# Reshaping a minibinder for a DUF4398 protein

The target, a DUF4398 domain-containing protein from Verrucomicrobiaceae: MKQILIIACTFLFVACGPDRARLRTELQSIEAEMVQLRIAAEQQRAQMDQAEFNVFIGSFAAGYGATSGDYELAKDGVGTAVDSSRQYDVSKYSHEQLKQRYDTLATRRTEIVTQLN

The starting binder, 68 residues long: SKKIQKLFKRIVKRAIKEEVEGDDEEEIEKALEKLAERMIRFLKSHGKPLNSKEKKKLKKLFEEVKNS

Predicted starting complex, target first:
Amino acid sequence: MKQILIIACTFLFVACGPDRARLRTELQSIEAEMVQLRIAAEQQRAQMDQAEFNVFIGSFAAGYGATSGDYELAKDGVGTAVDSSRQYDVSKYSHEQLKQRYDTLATRRTEIVTQLN
Amino acid sequence: SKKIQKLFKRIVKRAIKEEVEGDDEEEIEKALEKLAERMIRFLKSHGKPLNSKEKKKLKKLFEEVKNS
């Protein structure tokens, strides 16, 4: 009876100890990556905002150049608007990918926190 | 950013050339006010108002041109 309790306690101790340490290490790694993903997502949002402003300036230059007979200004305006629209789409896609990764990690973080509590 | 500043300066040069025949500072100021009103009307007609950051960027562009 006494030896069975010792063996059972040993198995319970071994199973709990390594798993908790591993989970805490994983939690620290996840939280660090989530911080970096948030920073990167904020950077992509800022790029989207800049791209929208550049589309505005380019589109205005296109129309103003055309009505003024300044066709080089109009051409540069169109080019800027097109390039900036493409940059917006690239940054939006990047932002969406960062959010998906962030949400995946947030789910895993919640699972780990539940297991540790 | 430098690419947009260059494009904006070309817009301003065109606006001054069309509205001002000399170097009269008052006429230049009026030309810039007309340009700003034109840009605001362009935004309203396209249904996309500038946010506070973009308004600040536009104001900064005009100040840079006035100081150059």
């Amino acid at each position: 009876m006494k030896q069975i309790l010792i063996i059972a306690c040993t198995f319970l101790f071994v199973a709990c100890g390594p798993d908790r340490a591993r989970l805490r290490t994983e939690l620290q790694s996840i939280e660090a990556e989530m911080v970096q993903l948030r920073i990167a997502a904020e950077q992509q949002r800022a790029q989207m905002d800049q791209a929208e402003f550049n589309v505005f300036i380019g589109s205005f230059a296109a129309g103003y150049g055309a009505t003024s007979g300044d066709y080089e200004l109009a051409k540069d305006g169109v080019g800027t608007a097109v390039d900036s629209s493409r940059q917006y789409d690239v940054s939006k896609y990047s932002h969406e990918q960062l959010k998906q990764r962030y949400d995946t990690l947030a789910t895993r973080r919640t699972e780990i926190v539940t297991q540790l509590n | 950013s430098k690419k947009i500043q260059k494009l904006f300066k070309r817009i301003v040069k065109r606006a001054i050339k069309e509205e001002v025949e000399g170097d009269d500072e008052e006429e230049i100021e009026k030309a810039l006010e007309k340009l700003a009103e034109r840009m605001i009307r362009f935004l309203k007609s396209h249904g996309k108002p500038l946010n506070s950051k973009e308004k600040k960027k536009l104001k900064k562009l005009f100040e840079e041109v006035k100081n150059s």

The site is largely helical. Target residues Phe53, Phe56, Ile57, Phe60, Ala61, Tyr64 and Leu73 form a hydrophobic surface, bordered by acidic residues including Glu52, Asp70 and Asp76. The binder meets it with three helices.

All structures and binding outcomes here are computed, and none comes from an experiment. Each variant is compared with the parent sequence, meaning the best design up to that point.

## 1. L7K/K57R

What follows when helix 1 takes L7K and helix 3 takes K57R?

Predicted binding is greatly reduced, and the binder cannot be placed reliably. Its Leu7 normally rests against target Ile57, Ala61, Asp76 and Thr80, while its Lys57 hydrogen-bonds to Gln50. Burying a charge at position 7 is a plausible cost, though the swaps are not tested separately.

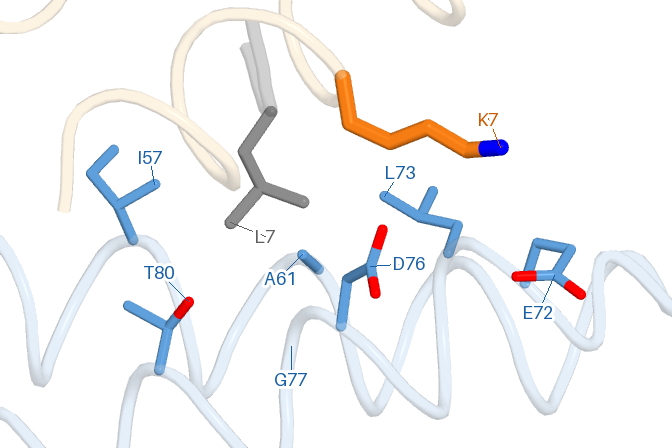
L7K near target Ile57, Ala61 and Thr80, with the old side chain gray, the new one orange and target residues blue. Each close-up shows one of several predicted models, with close polar atoms joined by dashes; the discussion ignores those that don't recur across predictions.

## 2. R10H/E18Y

How does the binder fare with R10H/E18Y, both in helix 1?

The calculation disfavors this variant. Binder His10 stays against target Leu73 but trades arginine's salt bridge to Asp76 for a hydrogen bond to Asp70. Binder Glu18 hydrogen-bonds to target Tyr64 and Ser68, whereas tyrosine finds no lasting partner. The new interactions apparently do not repay those lost.

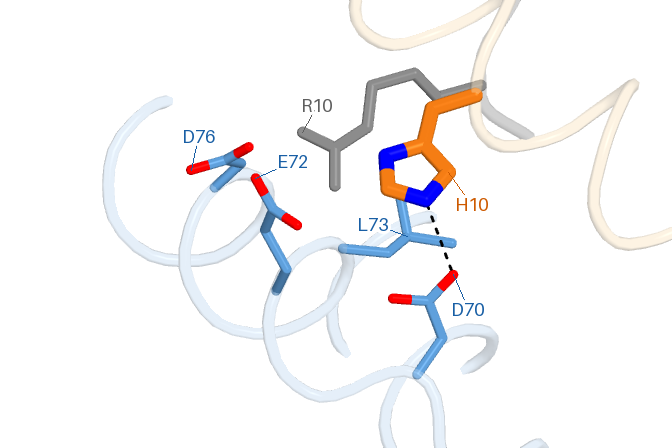
R10H beside target Asp70, Leu73 and Asp76.

## 3. V12A/R38M

What is the effect of V12A in helix 1 with R38M in helix 2?

Predicted binding is improved, and this variant becomes the parent sequence. Position 12 has no persistent target contact before or after. Binder Met38 lies against target Phe60 and Tyr64, just as arginine does. An uncharged, flexible chain may suit those rings better, but the contacts do not reveal which swap helps.

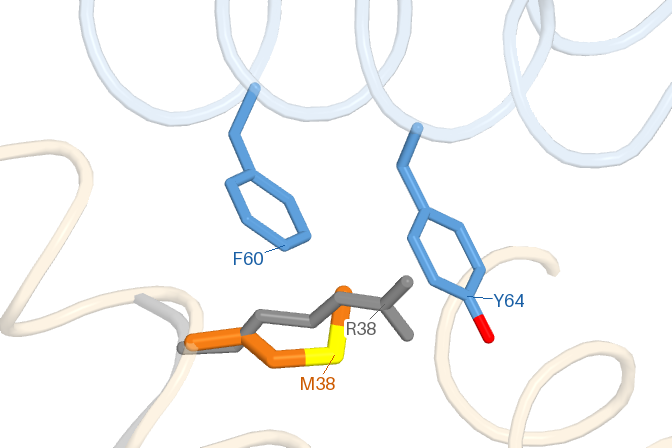
R38M beside target Phe60 and Tyr64.

## 4. K3R/M39E

How does the complex respond to K3R/M39E?

The pair is predicted to destabilize it severely, leaving no dependable binding arrangement. Arginine could in principle keep binder Lys3's salt bridge to target Asp83. Binder Met39, in helix 2, nestles against target Phe56 and Phe60, where glutamate would probably shed water without finding a compensating charge.

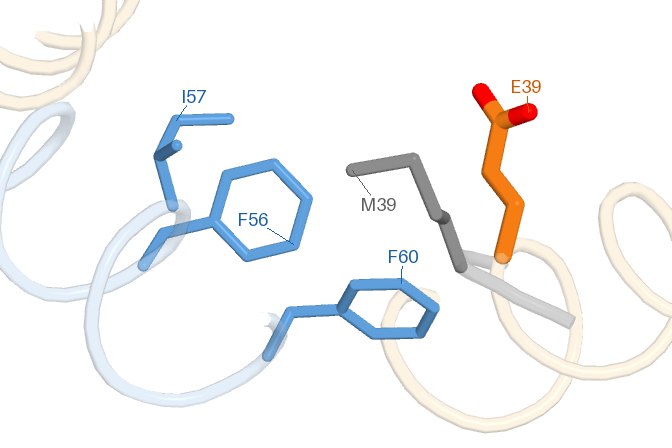
M39E overlaid on the parent's pose, with target Phe56, Ile57 and Phe60.

## 5. R10M/M39V

What do the two nonpolar replacements in R10M/M39V do?

They are strongly disfavored by the calculation, and the binder's placement becomes uncertain. Methionine cannot reproduce binder Arg10's salt bridge to target Asp76. Valine keeps position 39 hydrophobic, but it is short, less suited to a helix, and may not reach target Phe56 and Phe60.

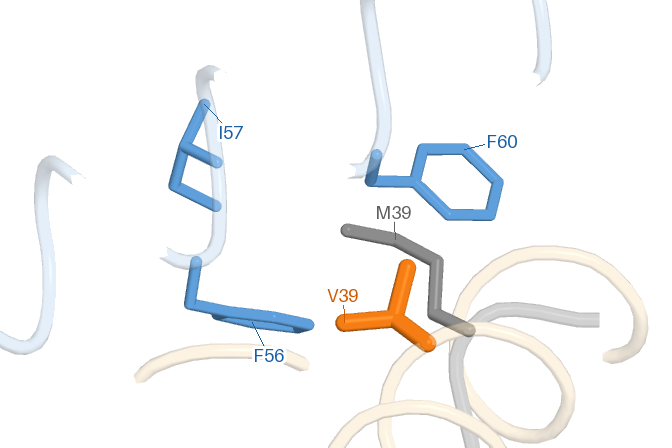
M39V superimposed on the parent's pose, near target Phe56, Ile57 and Phe60.

## 6. L7D/M39W

Where does L7D/M39W stand against the parent sequence?

It is far inferior by the score and yields no trustworthy complex. Aspartate at binder position 7 would replace a nonpolar contact with a negative charge near target Asp76. Tryptophan at 39 may crowd target Phe56 and Phe60. Either could be enough.

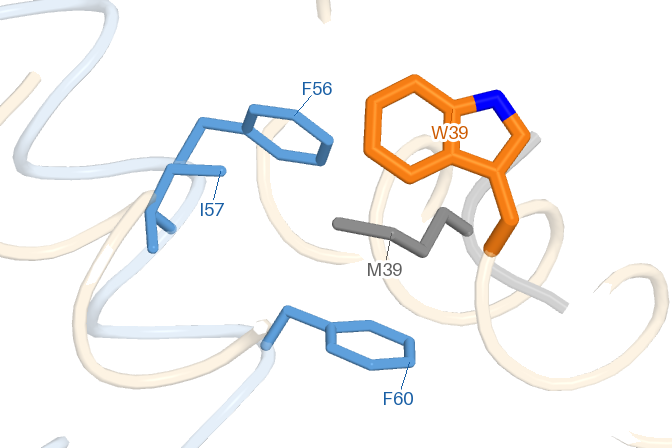
M39W laid onto the parent's pose, with target Phe56, Ile57 and Phe60.

## 7. L7Y/R14N

What happens when helix 1 carries L7Y/R14N?

Predicted binding is sharply reduced, with no clear docking position. Tyrosine may be too large for binder Leu7's place beside target Ala61 and Thr80. Asparagine probably lacks the reach of binder Arg14, which runs along target Tyr64 and Asp70 and hydrogen-bonds to the backbone of Ser68.

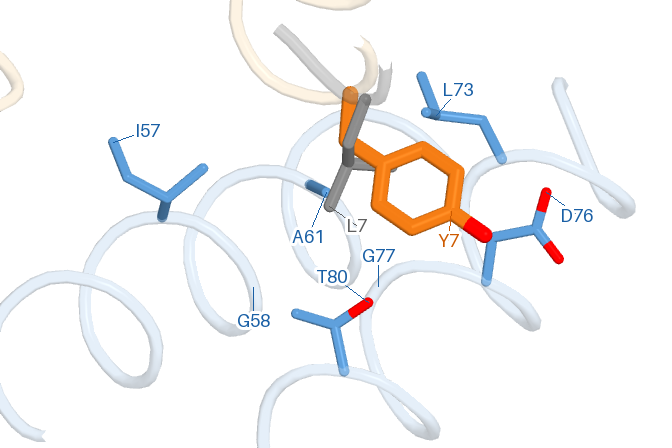
L7Y among target Ile57, Ala61, Asp76 and Thr80.

## 8. I4K/R14S

How does the calculation treat I4K/R14S, another helix 1 pair?

It disfavors the variant heavily and finds no convincing fit. Binder Ile4 sits against target Asn54 and Ile57, so lysine would bring charge to a partly nonpolar spot. Serine at 14 removes most of the chain that covers target Tyr64. Both changes could contribute.

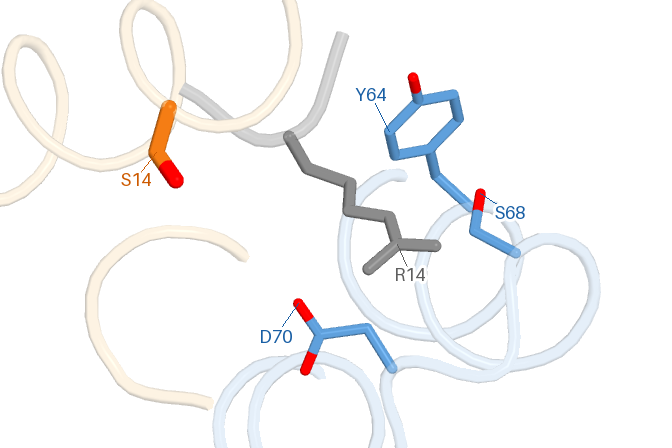
R14S overlaid on the parent's pose, beside target Tyr64, Ser68 and Asp70.

## 9. I11Y/K57L

What comes of combining I11Y in helix 1 with K57L in helix 3?

The combination is predicted to destabilize the complex greatly, and its geometry is unresolved. Binder Ile11 is surrounded by target Phe60, Ala61, Tyr64 and Leu73, probably leaving little room for tyrosine. Leucine at 57 also cannot supply lysine's hydrogen bond to target Gln50.

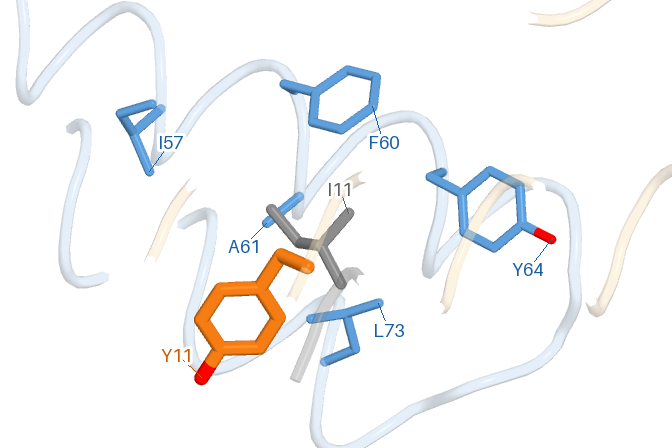
I11Y among target Phe60, Ala61, Tyr64 and Leu73.

## 10. K3R/L7K

How do two earlier swaps behave when paired as K3R/L7K?

The score rates them far inferior, and no reliable complex emerges. Arginine preserves the charge facing target Asp83, so suspicion falls on losing binder Leu7's nonpolar packing. Every variant replacing that leucine has fared badly, although each carries a second swap.

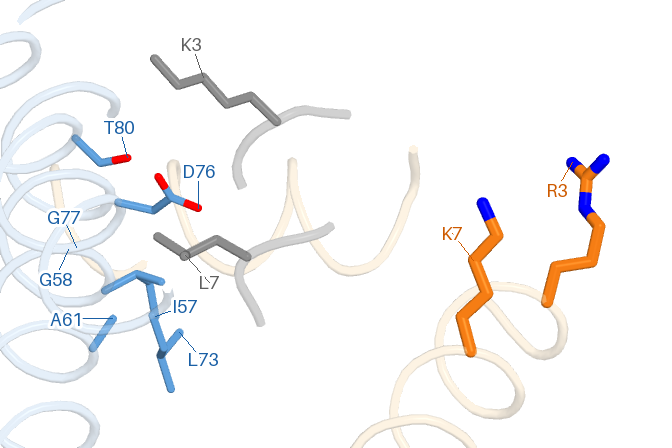
L7K and K3R laid onto the parent's pose, with target Ile57, Ala61, Asp76 and Thr80.

## 11. K57I/L58M

What does K57I/L58M do to helix 3's side of the interface?

Predicted binding is much reduced, and the binder has no well-defined position. In the parent sequence, Lys57 lies along target Phe53 and hydrogen-bonds to Gln50, while Leu58 touches Phe53 and Phe56. Isoleucine forfeits that bond, and both new shapes may fit the rings poorly despite being hydrophobic.

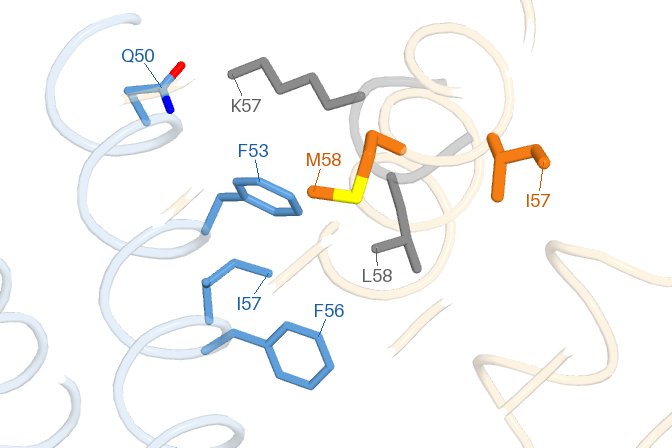
L58M and K57I beside target Gln50, Phe53 and Phe56.

## 12. R14K/E54M

What is predicted for R14K in helix 1 together with E54M in helix 3?

The pair is predicted to stabilize the complex, and both swaps enter the parent sequence. Binder Glu54 touches target Phe53 but sits near the like-charged Glu52. Methionine removes that likely repulsion and contacts both Phe53 and Phe56. Binder Lys14 keeps target Tyr64, gives up Ser68 and forms a salt bridge to Asp70.

Elsewhere, binder Lys53 gains a salt bridge to target Asp49, while binder Lys48 loses one to Glu52. The chemistry at 54 offers an attractive explanation, but neither swap is isolated.

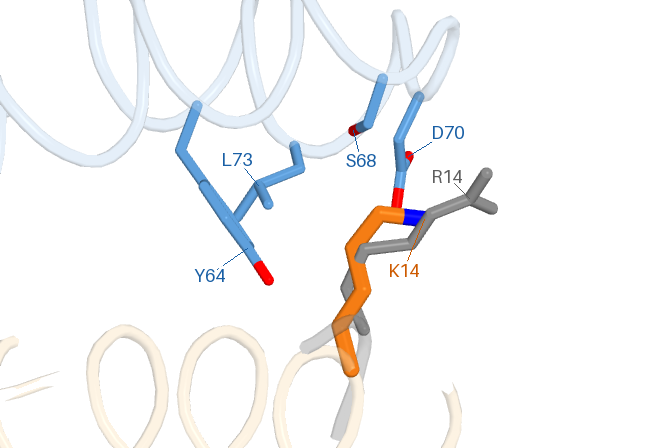
R14K beside target Tyr64, Ser68 and Asp70.

## 13. K14R/M38K

Does K14R/M38K shift the prediction in either direction?

Predicted binding is essentially unchanged, so the parent sequence stays. Binder Arg14 matches lysine's packing against target Tyr64 and its salt bridge to Asp70. Binder Lys38 retains target Phe60 but loses Tyr64, which gains a hydrogen bond with the backbone of binder Ala15. These differences may be minor or may cancel.

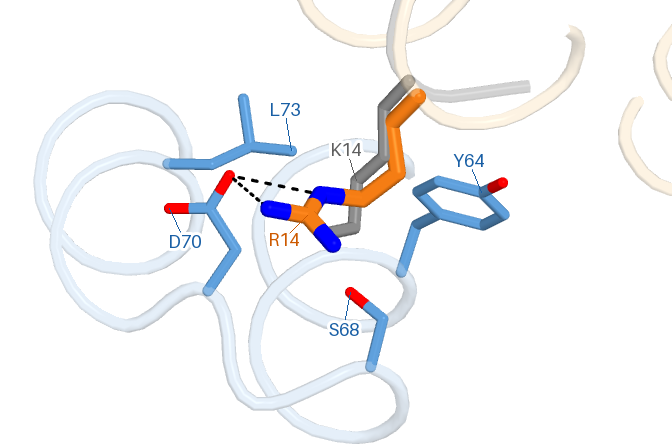
K14R near target Tyr64, Ser68 and Asp70.

## 14. L50K/M54S

What results from L50K, in a loop, alongside M54S?

This variant is strongly disfavored by the calculation and lacks a credible bound arrangement. Serine is probably too small and polar to replace binder Met54 against target Phe53 and Phe56. Binder Leu50 makes no consistent target contact in the parent sequence, though replacing it could disturb the binder's own fold.

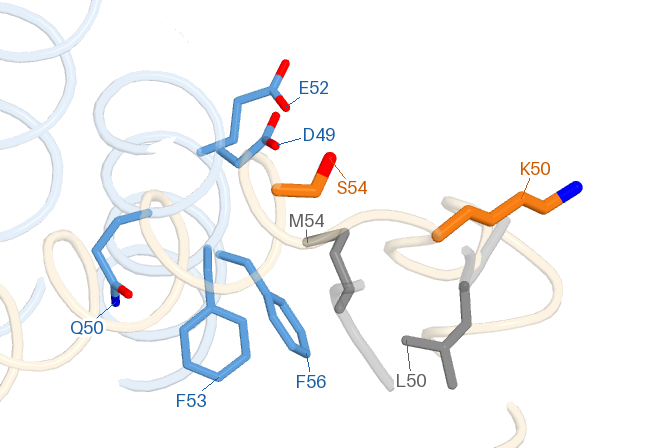
M54S and L50K superimposed on the parent's pose, near target Glu52, Phe53 and Phe56.

## 15. I4T/M39F

How does I4T/M39F compare with the parent sequence?

By the score it is far inferior. Yet binder Thr4 keeps its neighbors and adds a hydrogen bond to target Asn54, while Phe39 reaches target Phe53 and Ile57 as well as Phe56 and Phe60. The contacts do not explain the loss. Strain around the rigid ring is one possibility.

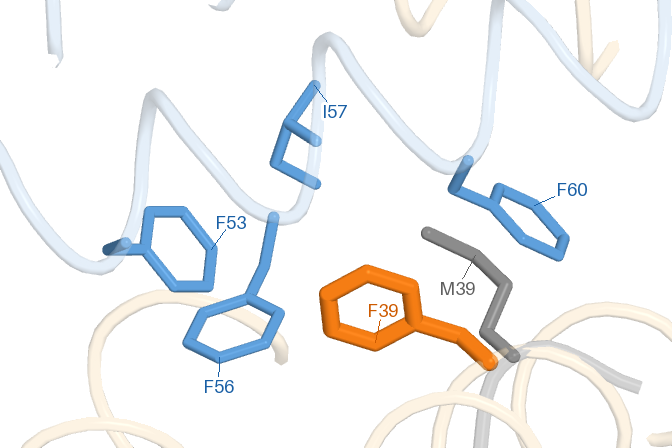
M39F among target Phe53, Phe56, Ile57 and Phe60.

## 16. R10I/K14W

What if R10I/K14W replaces two positive residues in helix 1?

Predicted binding is reduced by a wide margin. Binder Ile10 still meets target Leu73, and Trp14 still meets Tyr64, but the salt bridges to Asp76 and Asp70 both disappear. Nonpolar contact alone seems a poor substitute along this acidic edge.

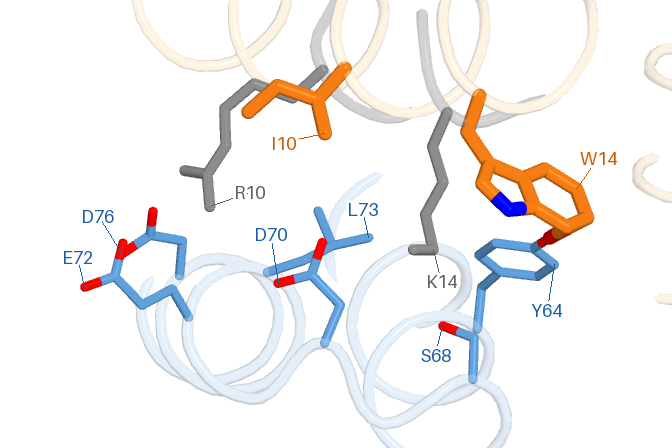
K14W and R10I with target Tyr64, Asp70, Leu73 and Asp76.

## 17. K14F/L61V

What is the outcome of K14F with the helix 3 swap L61V?

Together they are predicted to destabilize the complex markedly. Binder Phe14 touches target Tyr64 and Ser68 but cannot pair with Asp70. The shorter Val61 keeps target Phe53 and loses Ile57. The cost may therefore arise at either end of the interface.

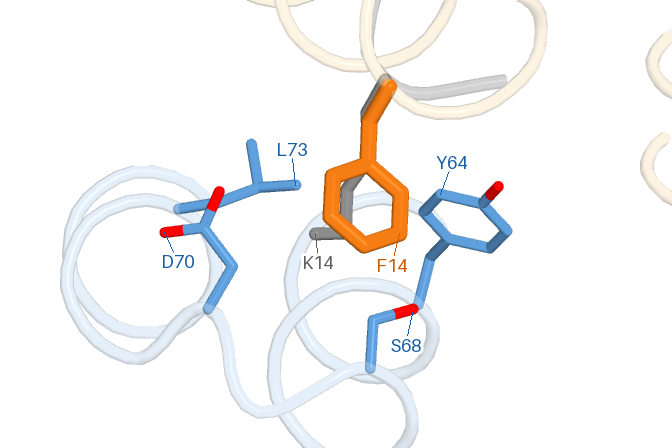
K14F beside target Tyr64, Ser68 and Asp70.

## 18. K14M/K57N

How does exchanging two lysines through K14M/K57N affect the design?

It leaves predicted binding about the same, and the parent sequence is kept. Binder Met14 has no salt bridge but lies against target Tyr64, Ser68, Asp70 and Leu73. Binder Asn57 keeps target Phe53 and loses Gln50. Neither the Asp70 salt bridge nor the Gln50 hydrogen bond appears indispensable, so shape may matter more in the earlier losses at these positions.

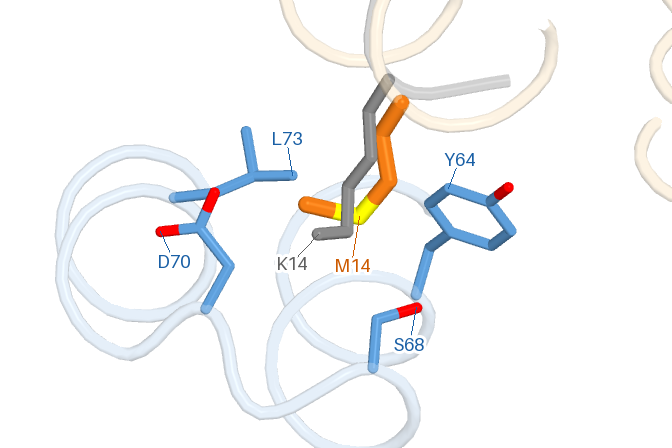
K14M with target Tyr64, Ser68, Asp70 and Leu73.

## What this target wants from a binder

The best design is variant 12, which carries V12A/R14K/R38M/E54M and is far superior to the start by the score.

Its sequence: SKKIQKLFKRIAKKAIKEEVEGDDEEEIEKALEKLAEMMIRFLKSHGKPLNSKMKKKLKKLFEEVKNS

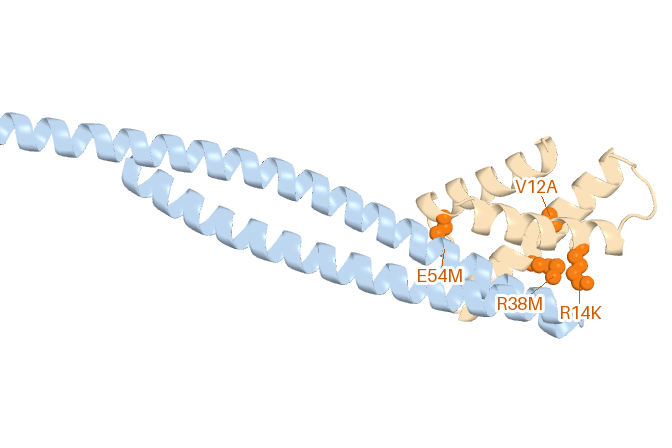
The final complex, with the target pale blue, the binder pale orange and side chains that differ from the start as orange spheres.

The predictions favor medium-sized hydrophobic side chains over the target's aromatic surface. In helix 1, binder Ile4, Leu7 and Ile11 cover target Ile57, Ala61 and their neighbors. In helix 2, Leu35, Met38, Met39, Phe42 and Leu43 gather around target Phe56 and Phe60. In helix 3, Met54, Leu58 and Leu61 surround target Phe53.

At the rim, they favor positive residues, with binder Lys3, Arg10, Lys14 and Lys53 pairing with target Asp83, Asp76, Asp70 and Asp49, respectively. Position 14 seems chiefly to need a long, flexible chain, since lysine, arginine and methionine all appear in comparable designs.

Because the swaps come in pairs, the cautions are inferences. The predictions argue against charge at binder positions 4, 7 and 39, aromatic bulk at 7, 11, 14 and 39, and short side chains at 14, 39 and 54. They also favor keeping Arg10 and avoiding an acidic residue beside target Glu52.